The target is a putative restriction endonuclease domain-containing protein from the Terrabacteria group.

Target sequence: MVTQPAEEVKKFYTYDDYLKIDDGNRYELIEGELVLTPSPGTRHQLLVGRLFKIIDQYAQRTGSGQVFFAPLDVVLDEPVKKNTFQPDIIFISKERLGIIEETRINGAPDLVVEVLSPGTIRRDRGRKSRQYFKSGVREFWLVDPQERLVEVFVPGEKDWQRTGVYEEEDEEFIASTVLPGLEARARDIFPV

Starting minibinder sequence: DLRERVERALRILRRFPDSGEKEKLIAAGEEALSVKDPEEAAALKREFRRLFYRSPFYYRAGR

In silico complex, binder last:
């Protein structure tokens, strides 16, 4: 007896298609391709929470902008809308608060932080990194919880330029062009 | 621990095409694992790790 063929898997999704998904999972839209977002572990949650608190306290002290944490959609490429991501941390300067909408961020944040996870494949990370660069994100952090370090990137001419590597053993503050004078060491964000 | 982190970095390095920079880093990591004196070994492991994480072989923003 012939079983029904598997239903066609849609290769490319519009933003409207993305918004309609209601299967209990979370996704990102990377160059029109639907990519599953794995559930975070508890140590990931602790790390993000610590970093959020540090940046929020900085933002309240300085009046320099607004910080958010995932889940929250960031639409990078209006009107095309093929790239909708959920970065772990988002900072938007006070001069650009107009990109904050009720249900999403509509434009490139000033700072994006991504915390590496085992569920993220290298190809998709590279694609997101390129889209952050193309869309005009001003500063990009990659946090490696396994190696317990932070990489900081700013835009170069054609790609990201790594401007710092901060290990948990380092005494220096993480240098940020978006958050000047931030007083945080890499060790301040990594849970024991 | 420091040993496990050095071993992990060496596994990453070995996946790259051969180059002088790669081979110098591998040699530094292997030396750090071979030294018997615990304080000297720890110092060599930390120096190797600082060099590795600042090398092109550890770069998470791209491919």
């Amino acid at each position: 007896m012939v079983t029904q063929p598997a239903e066609e898997v849609k290769k490319f999704y519009t933003y409207d298609d993305y918004l309609k998904i209601d299967d209990g999972n979370r996704y990102e839209l990377i160059e029109g391709e639907l990519v599953l977002t794995p559930s975070p572990g508890t140590r990931h949650q602790l790390l993000v929470g610590r970093l959020f608190k540090i940046i929020d306290q900085y933002a309240q002290r300085t009046g320099s902008g607004q910080v958010f944490f995932a889940p929250l959609d960031v639409v990078l490429d209006e009107p095309v809308k093929k790239n909708t991501f959920q970065p772990d941390i988002i900072f938007i300067s006070k001069e650009r608060l107009g990109i904050i909408e009720e249900t999403r961020i509509n434009g490139a944040p000033d700072l994006v932080v991504e915390v590496l996870s085992p569920g993220t494949i290298r190809r998709d990370r590279g694609r997101k990194s390129r889209q952050y660069f193309k869309s005009g994100v001003r500063e990009f952090w990659l946090v490696d919880p396994q190696e317990r370090l932070v990489e900081v990137f700013v835009p170069g001419e054609k790609d990201w330029q790594r401007t710092g590597v901060y290990e948990e053993e380092d005494e220096e503050f993480i240098a940020s062009t978006v958050l000047p004078g931030l007083e945080a060491r890499a060790r301040d964000i990594f849970p024991v | 621990d420091l040993r496990e982190r050095v071993e992990r970095a060496l596994r990453i390095l070995r996946r790259f095409p051969d180059s002088g920079e790669k081979e110098k880093l591998i040699a530094a990591g292997e030396e750090a694992l071979s030294v018997k004196d615990p304080e000297e070994a720890a110092a060599l492991k930390r120096e190797f790790r600082r060099l590795f994480y600042r090398s092109p072989f550890y770069y998470r923003a791209g491919r």

All structures here are computed, and every outcome is judged from those models rather than measured.

How does Y53E+A61H affect the binder? In the parent sequence, meaning the best design so far, binder Y53 hydrogen-bonds to target E147, lies against L149 and E167, and has a backbone hydrogen bond with R162. Binder A61, in helix 4, touches target F153 and has a backbone hydrogen bond with S129.

The variant is predicted to fall far below the parent sequence, which is kept. No reliable bound arrangement emerges. Glutamate may be repelled by the target's nearby acids, but this round cannot separate the edits.

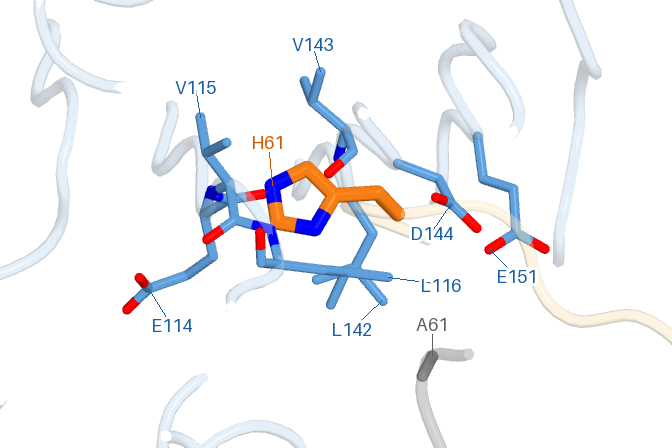
A61H laid onto the parent's pose near target L116, L142 and D144, with the old side chain gray, the new one orange and target residues blue. These views use one predicted model apiece and draw its polar contacts as dashes; the discussion ignores those that don't recur across predictions.

Does A61R, replacing that same alanine beside target S129 and F153, reduce the computed affinity?

Yes, predicted affinity decreases, and the edit is dropped. The arginine forms a salt bridge with target D144, but the alanine's contacts disappear, as does the hydrogen bond from binder Y59 to the backbone of target W160. Accommodating a long side chain may unsettle helix 4.

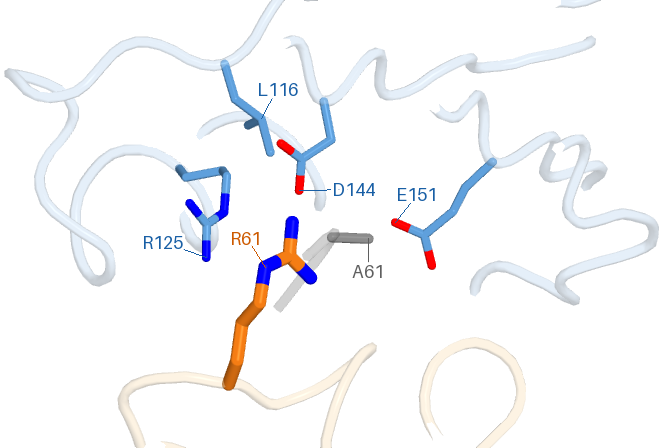
A61R near target R125, D144 and E151, with the old binder laid onto the new pose.

Is R49K+R50L expected to leave the target more firmly bound? In helix 3, binder R49 forms salt bridges with target E167 and E169, while binder R50 pairs with target D170.

No, the predicted hold is far weaker, so both arginines stay. The variant cannot be placed with confidence. Leucine cannot pair with an acid, and lysine offers fewer hydrogen bonds than arginine, so either edit could loosen the grip on this acidic stretch.

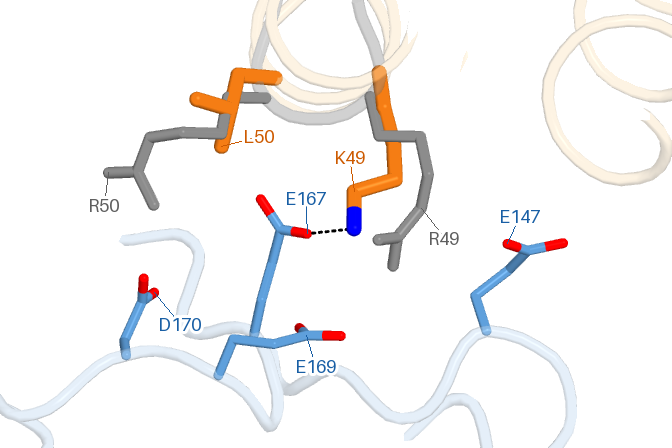
R49K+R50L beside target E147, E167, E169 and D170.

True or false: would R8T+R54N outperform the parent sequence? Binder R8, in helix 1, rests on target Q146 and pairs with E147. Binder R54, in helix 3, bridges target E167 and D170, leans on V165, and makes backbone-mediated hydrogen bonds with R162 and V165.

False, it is expected to do much worse and is discarded. Its position on the target is uncertain. Short, neutral side chains presumably forfeit the salt bridges, though each edit's share is unknown.

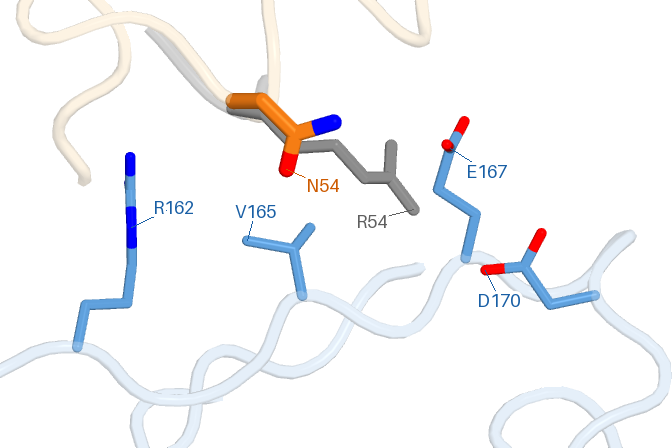
R54N laid onto the parent's pose near target R162, V165, E167 and D170.

Does R63K leave the predicted affinity intact? The binder's terminal R63 only grazes target R122.

No, computed affinity drops, and R63 is retained. Lysine grazes the same target residue, so the contacts do not explain the loss.

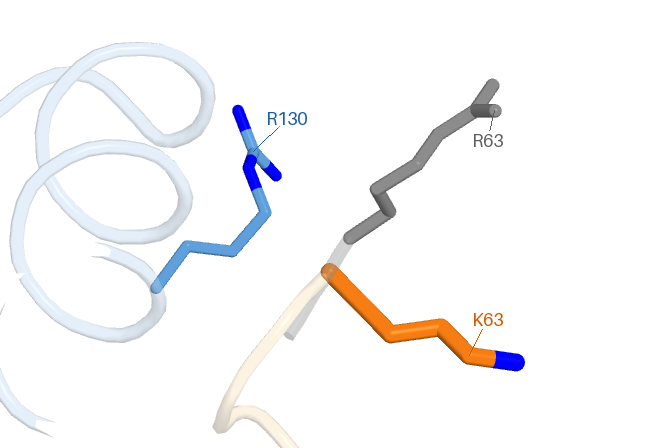
R63K shown with target R130.

Is A61V predicted to enhance binding? The binder's alanine sits against target F153, with a backbone hydrogen bond to S129.

No, modelled binding is reduced, and alanine stays. Valine reaches a wider hydrophobic patch, target F140, L142 and F153, but loses the hydrogen bond. Taken with the arginine and histidine variants, this suggests that a small residue seats the backbone better here.

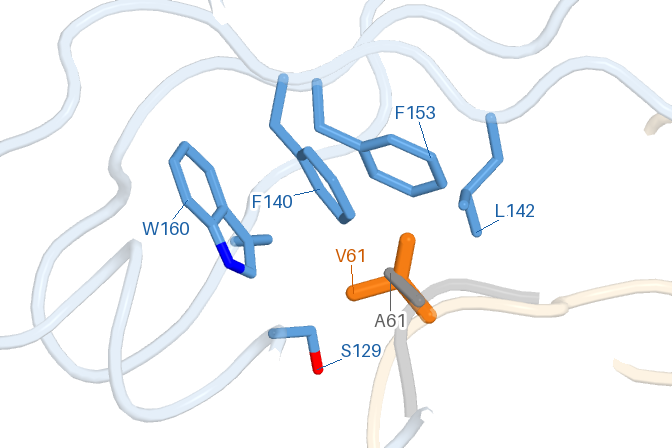
A61V among target S129, F140, L142, F153 and W160.

How does R54Y compare with the parent sequence? It replaces the binder arginine that links target R162 and V165 with the acids E167 and D170.

It is predicted to underperform by a wide margin and is set aside. There is no dependable model of its contacts. This round isolates binder position 54, where a long, positive side chain seems important: tyrosine, like asparagine, cannot supply salt bridges.

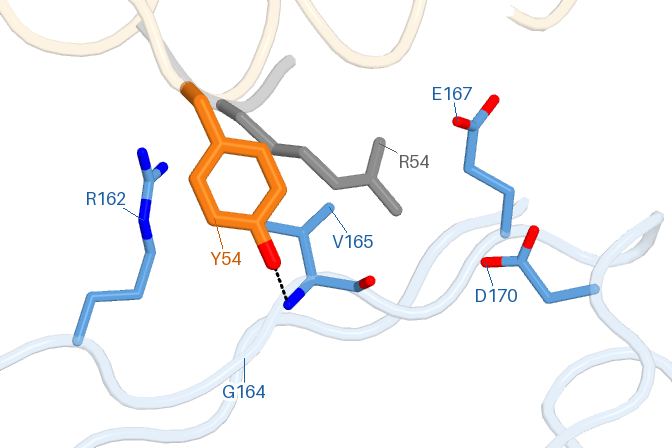
R54Y beside target R162, V165, E167 and D170.

Does Y59E reduce the modelled affinity? Binder Y59, in helix 4, lies against target F153 and R162 and hydrogen-bonds to the backbone of W160.

No, predicted affinity increases, and Y59E joins the parent sequence. Glutamate gives up the hydrogen bond but still rests against target F153 and R162, now forming a salt bridge with the latter. Matching that arginine's charge is probably worth more than the aromatic ring.

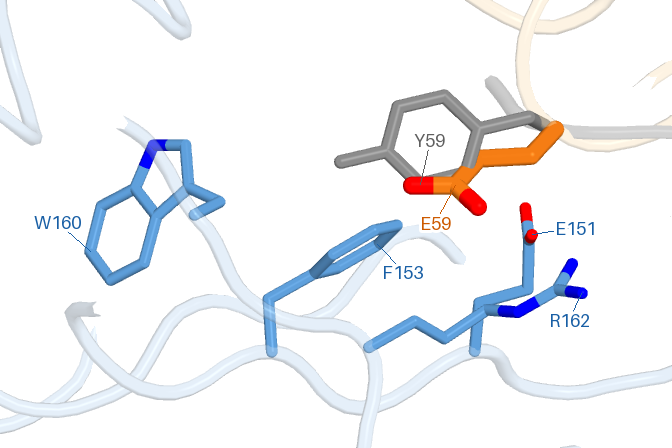
Y59E beside target E151, F153, W160 and R162.

Is the target expected to be held more firmly after R5S? Binder R5, in helix 1, pairs with target E168 but also lies near the like-charged R148.

No, it is predicted to be held about as firmly, so the parent sequence stands. Serine hydrogen-bonds to target E147. Binder R49 switches from target E169 to E147, and binder Y53 leaves target E167. Lost attraction and relieved repulsion may roughly cancel.

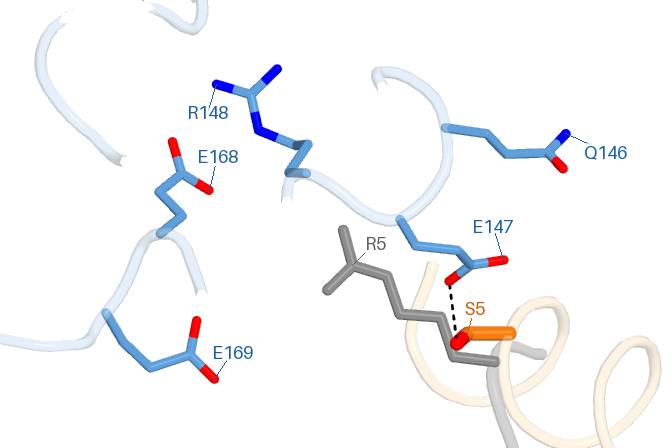
R5S near target E147, R148 and E168.

True or false: is L2K+R5S predicted to bind better than the parent sequence? Binder L2, in the opening loop, has no lasting target contact, while binder R5 pairs with target E168 close to R148.

True, it is predicted to outperform the parent sequence, and both edits are carried forward. Binder K2 forms salt bridges with target E168 and E169, binder S5 merely brushes target E147, and binder R50 loses a bridge to target E167. Since R5S alone makes little difference, the gain probably comes from lysine reaching the acidic loop, at least with serine alongside.

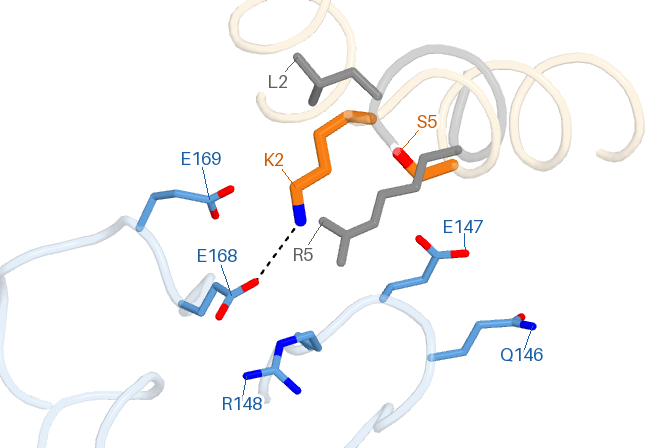
L2K+R5S near target E147, R148, E168 and E169.

Does the computed affinity survive R8Y+R15K intact? In helix 1, binder R8 hydrogen-bonds to target Q146 and pairs with E147, while binder R15 sits near the like-charged target R122.

No, predicted affinity drops sharply, and neither edit is kept. Neither new residue contacts the target steadily, and among other rearrangements binder E59 loses its bridge to target R162. The loss of binder R8's contacts is the likelier cause, although it is not tested alone.

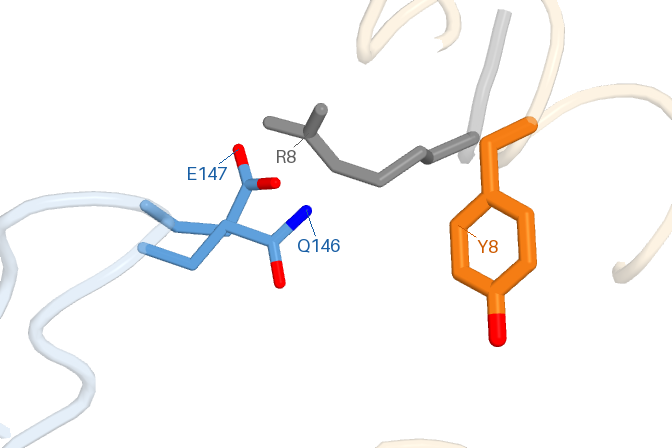
R8Y beside target Q146 and E147.

Is R46F+R50L expected to enhance binding? In helix 3, binder R46 just skims target E169 and D170, and binder R50 forms a salt bridge with target D170.

No, predicted binding is greatly reduced, and the parent sequence is unchanged. No trustworthy placement emerges. Hydrophobic side chains probably suit this acidic loop poorly. Both variants containing R50L fare badly, but each carries another edit that could be responsible.

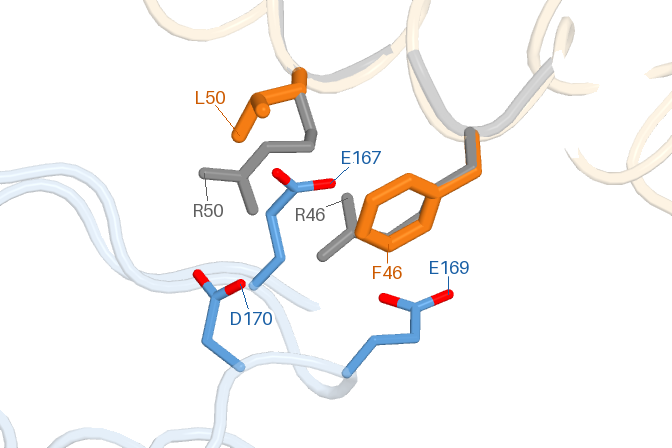
R46F+R50L laid onto the parent's pose near target E167, E169 and D170.

What effect does K2L+A42E have on the binder? Its K2 pairs with target E168 and E169, while its A42, in helix 3, makes no regular contact.

The variant is predicted to underperform the parent sequence and is dropped. Neither new residue engages the target, and binder R46 takes over from R49 in pairing with target E169. The result fits a useful role for binder K2, though the added negative charge at position 42 may also matter.

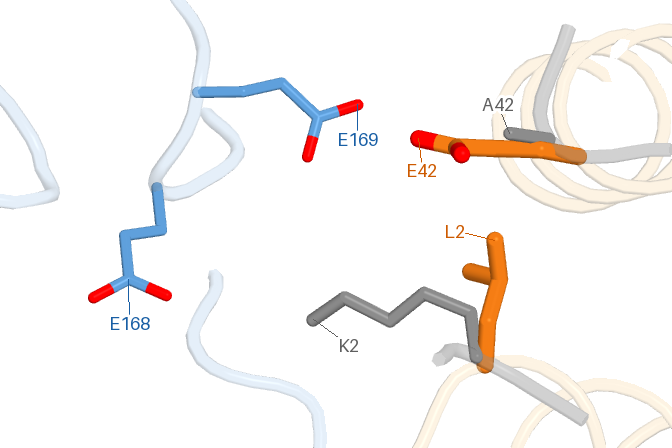
K2L+A42E shown with target E168 and E169.

Does Y58N+R63A reduce the predicted affinity? Binder Y58, in helix 4, hydrogen-bonds to target D144 and covers L149 and E151. In the current parent sequence, binder R63 rests on target F153 and pairs with D159.

Yes, computed affinity falls steeply, so both edits are rejected. The binder shifts on the target. Its N58 hydrogen-bonds to target E151 and has a backbone hydrogen bond with R162, while its A63 hardly reaches target R122. Losing the ring's packing may drive the shift, but the edits are not separated.

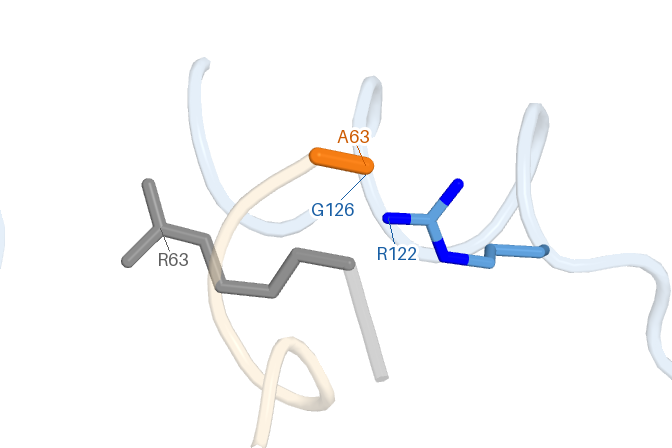
R63A near target R122 and G126, with the old binder laid onto the new pose.

Is R63E, which reverses the charge of the binder residue that meets target F153 and D159, predicted to give a firmer hold?

No, the modelled hold is about the same, and R63 remains. Glutamate only grazes target R122, binder E59 comes away from target F153, and binder S5 gains a hydrogen bond to target E147. The terminal arginine's contacts thus seem dispensable, leaving the earlier loss with lysine unexplained.

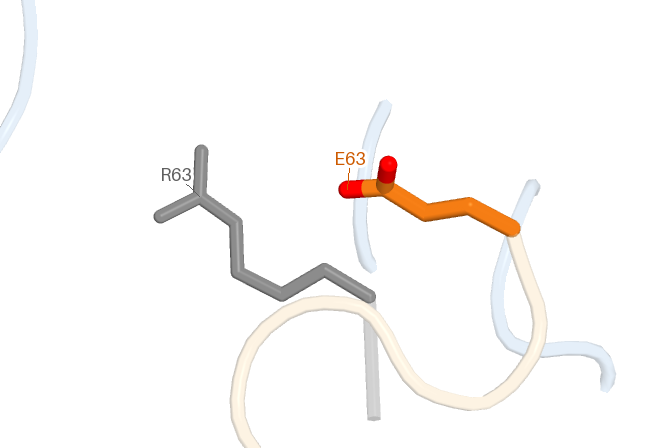
R63E with the old binder laid onto the new pose and no target residue near enough to draw.

True or false: would Y53H+Y58H beat the parent sequence? Both binder tyrosines lie against target L149, with Y53 hydrogen-bonding to target E147 and Y58 to target D144.

False, it is predicted to bind far more weakly, and the tyrosines stay. Binder H53 still touches target L149 but hydrogen-bonds to E167 instead of E147. Binder H58 keeps target E151 and bonds to R162, losing D144 and L149. Binder E59 also loses its salt bridge. The smaller rings probably cannot combine tyrosine's packing and reach, though either edit could dominate.

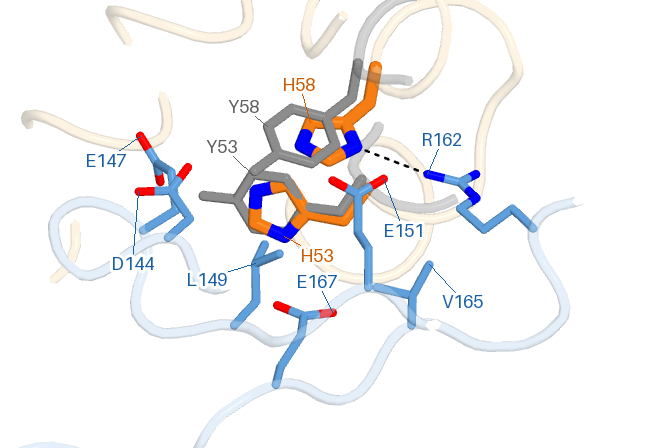
Y53H+Y58H among target D144, E147, L149, E151, R162 and E167.

Does R49K alone preserve the modelled affinity? Binder R49 bridges target E167 and E169.

No, predicted affinity drops a long way, and arginine is kept. Lysine pairs with target E169 but not E167. Because the charge is unchanged, arginine's longer reach and broad guanidinium group probably matter for spanning these acids.

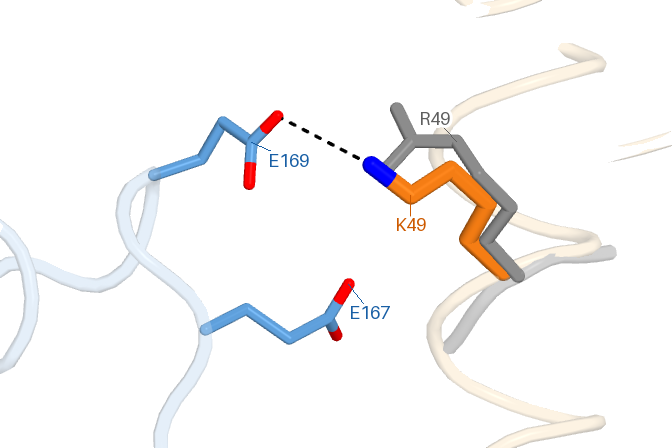
R49K beside target E167 and E169.

Is E59A expected to improve binding? Binder E59 lies against target F153 and forms a salt bridge with R162.

No, modelled binding weakens, and glutamate stays. Alanine makes no sustained contact, binder S55 loses its backbone hydrogen bond with target R162, and binder R63 leaves target F153. With glutamate ahead of both tyrosine and alanine, the position appears to reward negative charge combined with enough length to pack.

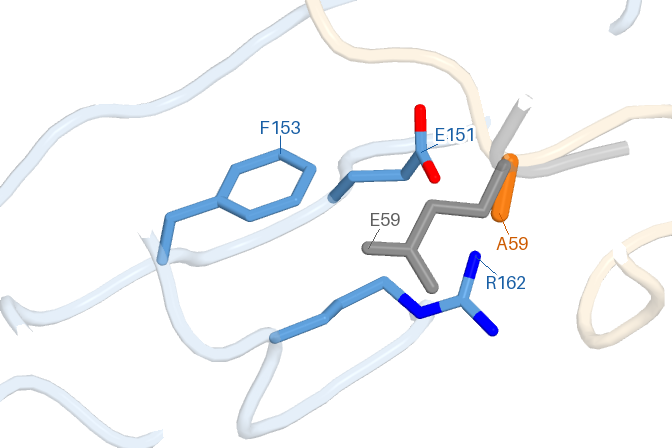
E59A beside target E151, F153 and R162.

The best design overall carries L2K+R5S+Y59E. It is predicted to bind far better than the starting minibinder, and its interface is modelled with confidence.

Final sequence: DKRESVERALRILRRFPDSGEKEKLIAAGEEALSVKDPEEAAALKREFRRLFYRSPFYERAGR

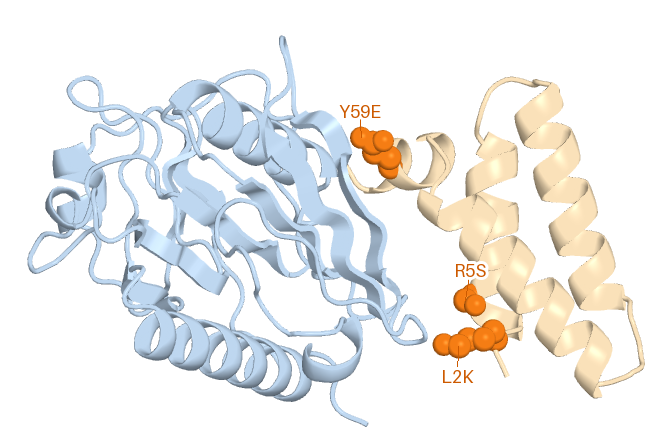
The whole final complex, with the target pale blue, the binder pale orange and side chains that differ from the start as orange spheres.

The predictions favor a binder that meets the target's acidic stretch, E167 to D170, with positive side chains. Single edits support arginine at binder positions 49 and 54, and lysine at position 2 appears to extend that network. Binder R8, facing target Q146 and E147, and binder R50, facing target D170, also look worth keeping, though the evidence comes from paired edits. The same caution applies to the tyrosines at binder positions 53 and 58, which cover target L149 while hydrogen-bonding to nearby acids. Opposite target R162 the preferred charge reverses, favoring glutamate at binder position 59, and alanine is the best residue tried at position 61.

The predictions disfavor neutral replacements for the binder's salt-bridging arginines in helix 3, smaller residues in place of its tyrosines at 53 and 58, and added bulk at 61. Even lysine is a poor substitute at 49, so this target appears to want the shape and reach of a side chain matched along with its charge.